The binder covered a largely helical surface on the HPt domain of the phosphorelay intermediate protein rdeA from Dictyostelium discoideum. This surface brought together the beginning, middle and end of the target chain, with charged side chains among aromatic and aliphatic ones. All structures and binding outcomes here were computed predictions, and none was measured in an experiment.

Target sequence: EKEFTFELLDSYISSVEEHLPELLNSFEAKDLKGAVLHSHDIKGSSSYIGCEAVRYVSGKIEAYCKNDELEKAESFYPELKKEVEEVFKILSDFKKNW

Starting minibinder, 81 residues: SSLEEELKAEYRPIVEKAKRKIKKAKKRGDKAGELFWRRWALKEAFAILGANRSRFKSFRQNLSIVKNMVDLGAEEFEKVN

Predicted starting complex, target first:
Amino acid sequence: EKEFTFELLDSYISSVEEHLPELLNSFEAKDLKGAVLHSHDIKGSSSYIGCEAVRYVSGKIEAYCKNDELEKAESFYPELKKEVEEVFKILSDFKKNW
Amino acid sequence: SSLEEELKAEYRPIVEKAKRKIKKAKKRGDKAGELFWRRWALKEAFAILGANRSRFKSFRQNLSIVKNMVDLGAEEFEKVN
Repeated sequence: EKEFTFELLDSYISSVEEHLPELLNSFEAKDLKGAVLHSHDIKGSSSYIGCEAVRYVSGKIEAYCKNDELEKAESFYPELKKEVEEVFKILSDFKKNW
Repeated sequence: SSLEEELKAEYRPIVEKAKRKIKKAKKRGDKAGELFWRRWALKEAFAILGANRSRFKSFRQNLSIVKNMVDLGAEEFEKVN
């Protein structure tokens, strides 16, 4: 069971590591559809593993993008990055101390 | 915590279903089936977690509870012959 749990957590980490820089790239390119896509995926992944902090911020980003407020959505990117870094640290500690 | 005990109680019928499926898989020598049902139970633990994500005081509490649920399942699965 430990190994299966780590596989799921590693899948979450890999997914966020893929989508977080792509979300930044979407903001830089003014790519609204990309910003919706990547923030939605981060929100969904975070919801699945119960990571409310990342889910909440990525959800705000997604909502502002869907409301055609790309600059407002982008203003939350630093907070999202900070929450992701904290969650990754928590996950690393959790795996180490299992 | 009362949240942890509530979620473990929700998880117990899922564990019992997985035990029945694992027992049948063991009787037919189906190792892939045993692993499938262990993995299925683990995914269901995370589904319970996700459905209750707003009730946790912290992500550390969330992870602690899911570990205890997974350990409960693993202990029960070792009892299957």

The binder's second helix lay along target residues from Glu1 to Leu9 and around Tyr48. Its third helix met target Glu1, Ile49 to Cys51, and residues from Val87 to Trp98. Each mutant was made from and compared with the baseline, the best design up to that point.

## Mutant 1: positions 43 and 50

The binder's second helix received isoleucine in place of Lys43 and arginine in place of Gly50. Both old residues had grazed target Tyr48, and the glycine also Ser47. Predicted binding got better, and this mutant became the baseline.

Arg50 rested against target Tyr48 and hydrogen-bonded to its backbone, while Ile43 still only brushed it. Arginine may have helped through its reach or by favoring a helix more than glycine does, but neither replacement was tested alone.

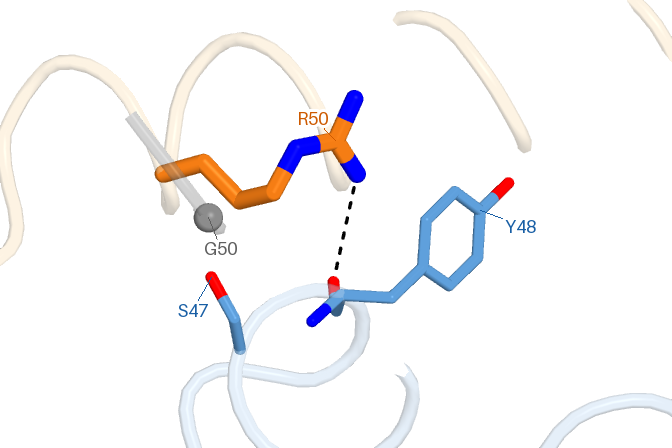
Arginine in place of binder Gly50 near target Ser47 and Tyr48, with the old residue gray, the new orange and the target's residues blue. Here and below, any dashes link polar atoms that lie close in one sampled model; the description keeps to bonds found in a majority of the models.

## Mutant 2: positions 63 and 67

The third helix took phenylalanine in place of Leu63, which had touched target Leu91 and Phe94, and valine in place of Lys67, which had touched Phe94 and Trp98. Per the model, binding moved far downward, and the baseline stood.

Phe63 kept target Phe94 but traded Leu91 for Leu9, while Val67 retained the lysine's partners. Contacts along the binder's second helix shifted too. The ring may have fitted poorly, or valine may have weakened the helix.

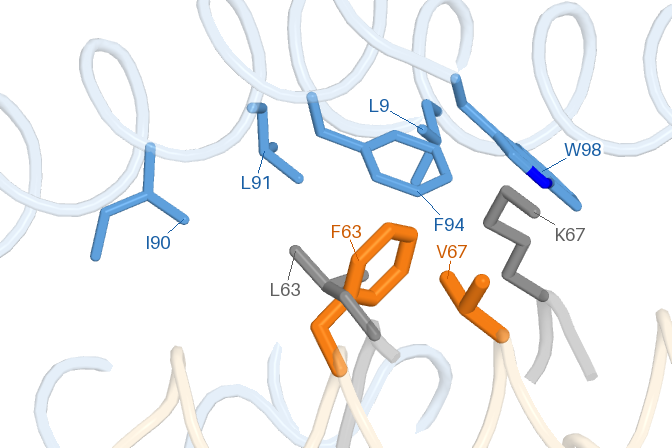
Phenylalanine and valine in place of binder Leu63 and Lys67, with target Leu9, Ile90, Leu91, Phe94 and Trp98.

## Mutant 3: positions 14 and 42

Here valine was examined in place of both Ile14 and Leu42. Ile14, in the first helix, had no steady target contact, whereas Leu42, in the second, lay against target Phe4 and Thr5. Predicted binding was enhanced, and both replacements were carried forward.

Val42 kept those partners and added target Glu1. Binder Ile43 now reached target Phe4, which binder Leu35 and Arg38 released. A shorter side chain at 42 perhaps let the helix settle differently, although Val14 could also have contributed.

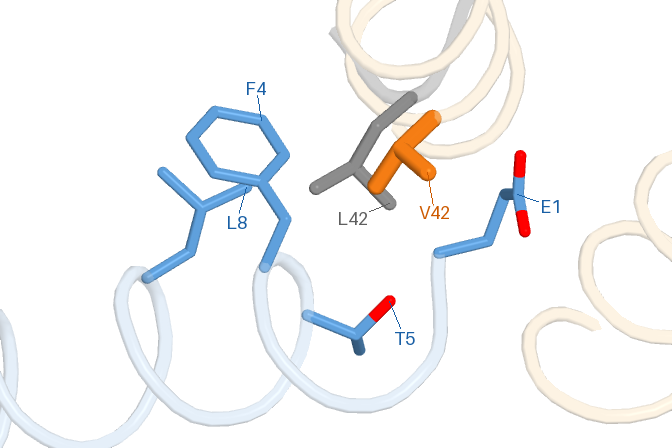
Valine in place of binder Leu42, with target Glu1, Phe4, Thr5 and Leu8.

## Mutant 4: positions 35 and 70

This mutant had glutamate in place of Leu35, a second-helix residue by now clear of the target, and isoleucine in place of Val70, which touched target Glu1 and Trp98 from the third helix. Its modelled grip was about as tight as before, and neither replacement was kept.

Ile70 added target Thr5 while binder Val42 lost it, so the extra carbon may simply have redistributed the packing.

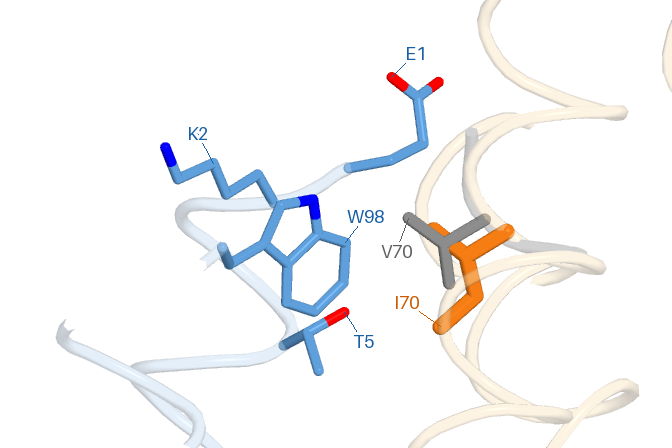
Isoleucine in place of binder Val70, with target Glu1, Lys2, Thr5 and Trp98.

## Mutant 5: position 46

Leucine went in place of Phe46, whose ring projected from the second helix onto target Thr5, Leu8 and Ile49. Predicted affinity was roughly maintained, and the baseline retained phenylalanine.

Leu46 only skimmed target Leu8 and Tyr48, and binder Arg53 gained a salt bridge to target Glu52. Despite its contacts, the ring appeared dispensable.

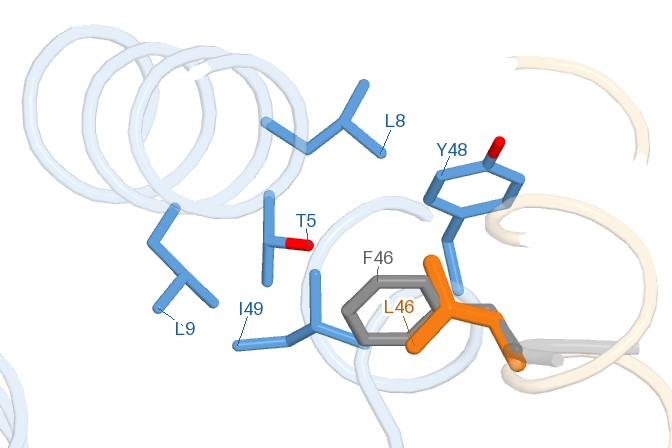
Leucine in place of binder Phe46, with target Thr5, Leu8, Leu9, Tyr48 and Ile49.

## Mutant 6: positions 13 and 78

Lysine stood in place of both Pro13 in the first helix and Glu78 in the third, neither of which had a lasting target contact. Computed binding stayed about where it was, and the pair was set aside.

Neither lysine engaged the target. Binder Arg60 lost its salt bridge to target Asp93 and approached the like-charged Lys89, while binder Arg53 paired with target Glu52, possibly in compensation.

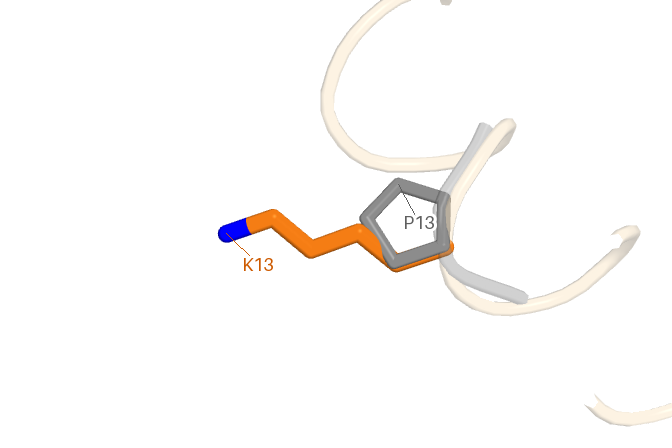
Lysine in place of binder Pro13, with no target residue near enough to show.

## Mutant 7: position 50

Tyrosine was put in place of Arg50, which had leaned on target Tyr48 and hydrogen-bonded to its backbone. Per the model, binding moved neither appreciably up nor down, so arginine stayed.

Tyr50 lay against target Ser47 instead, suggesting that the backbone hydrogen bond was not essential.

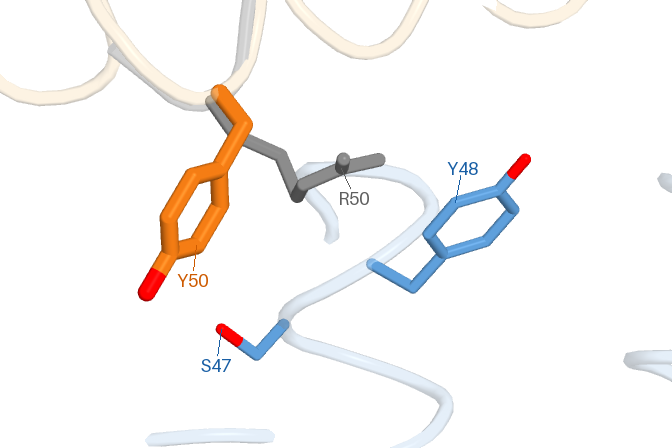
Tyrosine in place of binder Arg50, with target Ser47 and Tyr48.

## Mutant 8: positions 64 and 70

Here the third helix carried glutamate in place of Ser64, which had grazed target Phe94, and isoleucine in place of Val70, the neighbor of target Glu1 and Trp98. Predicted binding was essentially unaffected, and the baseline was unchanged.

Glu64 found no stable partner, Ile70 again reached target Thr5, and binder Arg50 let go of target Tyr48. These changes were presumably minor or offsetting.

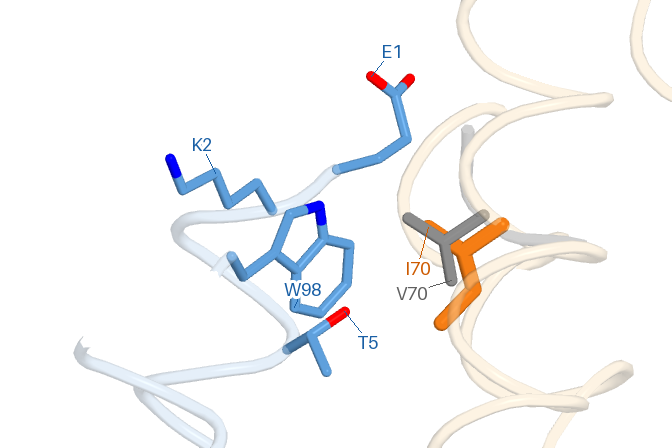
Isoleucine in place of binder Val70, beside target Glu1, Lys2, Thr5 and Trp98.

## Mutant 9: positions 38 and 50

The second helix received tyrosine in place of Arg38, which had formed a salt bridge with target Glu1, and glutamate in place of Arg50, the partner of target Tyr48. The expected grip was hardly tighter or looser than before, and both arginines remained in the baseline.

Tyr38 touched target Glu1 without the charge pairing. Glu50 contacted target Ser47 and Tyr48 and hydrogen-bonded to the serine. Tolerance of this reversal suggested that position 50 did not need a positive charge.

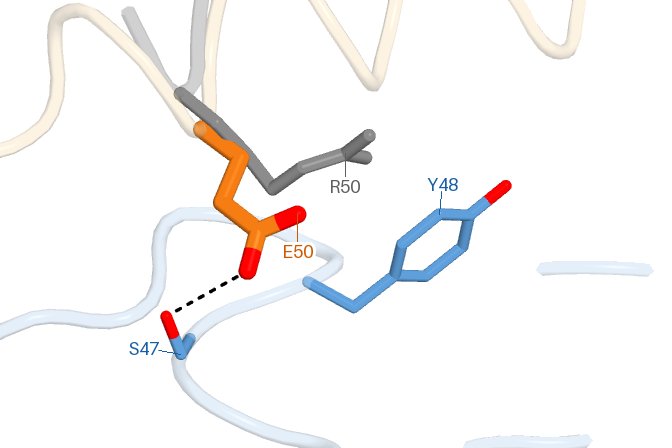
Glutamate in place of binder Arg50, with target Ser47 and Tyr48.

## Mutant 10: position 56

Isoleucine went in place of Phe56, a binder loop residue with no persistent target contact. Predicted affinity increased slightly, making this the new baseline.

Ile56 also stayed off the target, so the contacts did not explain the gain. An effect on the loop between the binding helices was one possibility.

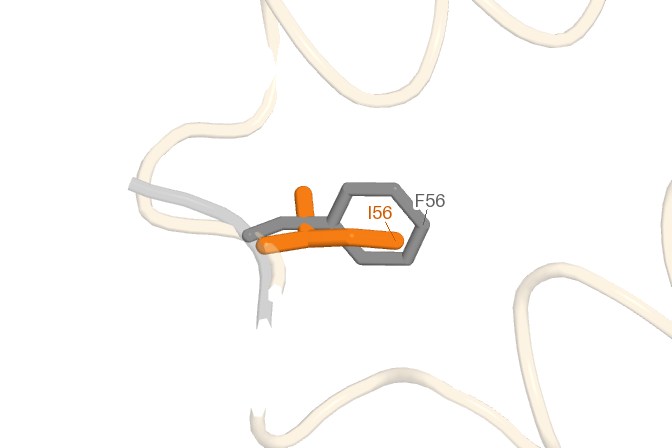
Isoleucine in place of binder Phe56, with no target residue close enough to draw.

## Mutant 11: positions 50 and 63

This mutant combined methionine in place of Arg50, then touching target Ser47 and Tyr48, with asparagine in place of Leu63, which lay on target Leu91 and Phe94. Predicted binding got far worse, and both were discarded.

The binder could no longer be placed with confidence, leaving its contacts uncertain. A polar amide facing hydrophobic residues seemed the likelier cause, since position 50 had tolerated other replacements, but methionine could not be ruled out.

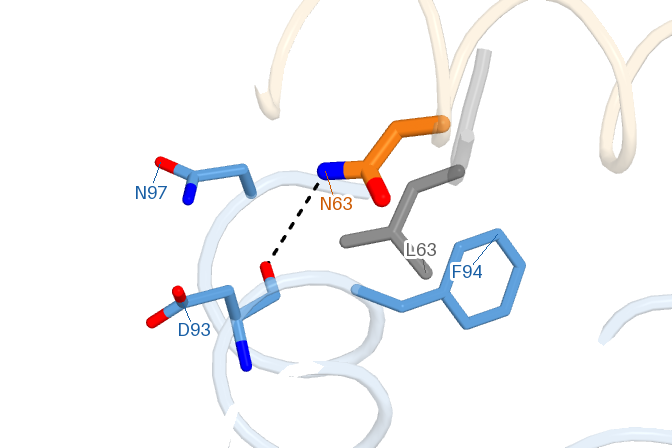
Asparagine in place of binder Leu63, with the old binder overlaid on the new pose near target Asp93, Phe94 and Asn97.

## Mutant 12: positions 38 and 39

The second helix took tyrosine in place of Arg38, the salt-bridge partner of target Glu1, and methionine in place of Arg39, which rested on target Phe4. Per the model, binding moved downward, and the baseline held.

Each new residue kept the same neighbor, but the salt bridge disappeared and binder Asp71 lost target Trp98. Tyr38 had been tolerated in mutant 9, so the cost may have come from Met39 or from removing both positive charges beside an acidic stretch of the target.

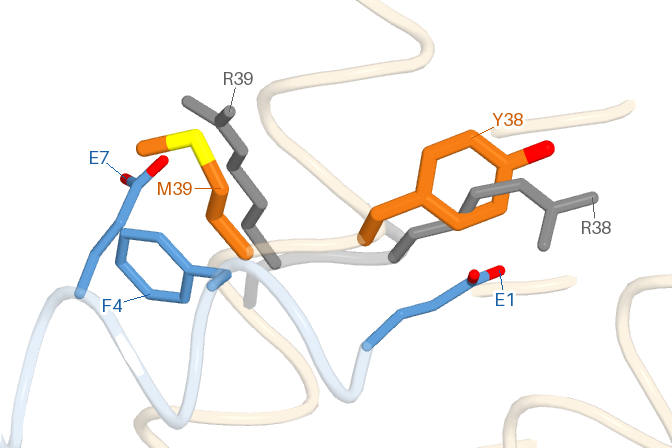
Tyrosine and methionine in place of binder Arg38 and Arg39, with target Glu1, Phe4 and Glu7.

## Mutant 13: positions 20 and 70

Here lysine in place of Arg20, off the interface in the first helix, accompanied isoleucine in place of Val70, which met target Glu1 and Trp98. Computed binding was largely unaffected, and neither was adopted.

Lys20 stayed clear of the target. As in mutant 4, Ile70 took over target Thr5 from binder Val42, apparently an even trade.

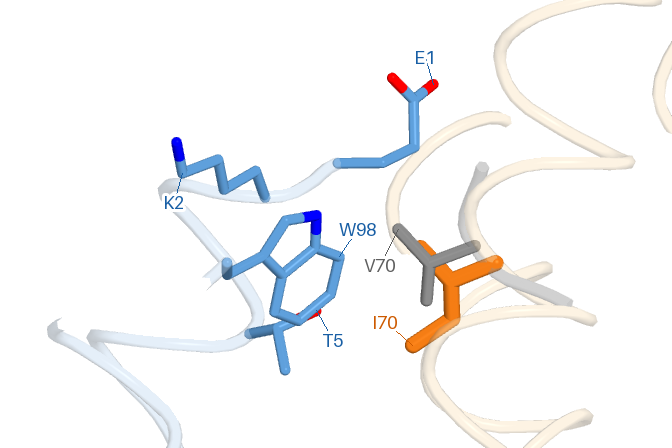
Isoleucine in place of binder Val70, near target Glu1, Lys2, Thr5 and Trp98.

## Mutant 14: positions 59 and 74

The third helix received tryptophan in place of Phe59 and threonine in place of Ala74. Phe59 had nestled among target Ile49, Gly50, Cys51, Val87, Ile90 and Leu91, while Ala74 just brushed Glu1. Predicted affinity was approximately maintained, and the baseline stayed.

Trp59 kept the same partners and added a hydrogen bond to the backbone of target Val87, while Thr74 remained marginal. The site seemed to accept either aromatic side chain.

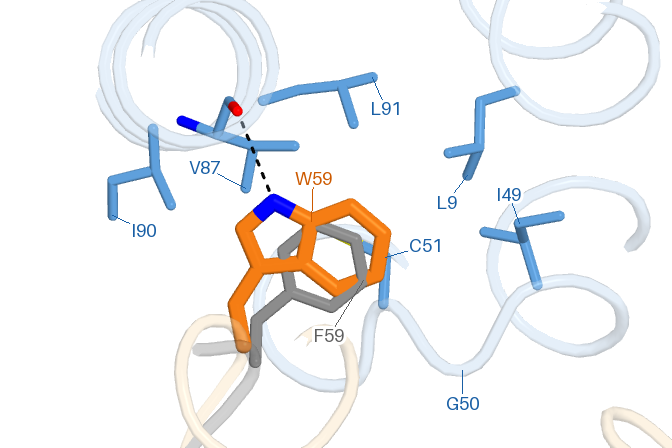
Tryptophan in place of binder Phe59, with target Leu9, Ile49, Gly50, Cys51, Val87, Ile90 and Leu91.

## The design and its interface

The best design was mutant 10, carrying Val14, Val42, Ile43, Arg50 and Ile56. It was predicted to bind far better than the start, with a confidently modelled interface.

Final sequence: SSLEEELKAEYRPVVEKAKRKIKKAKKRGDKAGELFWRRWAVIEAFAILRANRSRIKSFRQNLSIVKNMVDLGAEEFEKVN

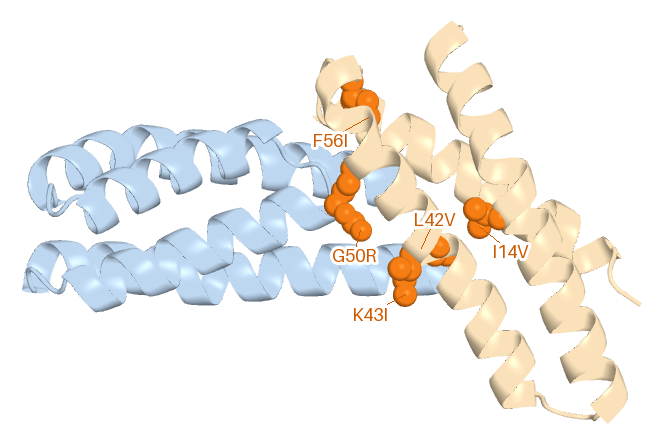
The final complex, with the target pale blue, the binder pale orange and side chains differing from the start as orange spheres.

The predictions favored a hydrophobic center on the binder's third helix: an aromatic residue at 59 between target Ile49 and Leu91, and leucine at 63 against target Leu91 and Phe94. Around it, binder Arg60 paired with target Asp93, binder Asn62 hydrogen-bonded to the backbone of target Ile49, and binder Lys67, Val70 and Asp71 covered target Trp98.

On the second helix, the favored design set Val42 and Ile43 against target Phe4, though each arrived with another replacement. Binder position 46 accepted phenylalanine or leucine, and position 50 accepted arginine, tyrosine or glutamate. Extra bulk at 59 or 70 brought no evident gain. On the evidence of paired replacements, the predictions argued against phenylalanine or asparagine at 63, valine at 67, and giving up both arginines at 38 and 39.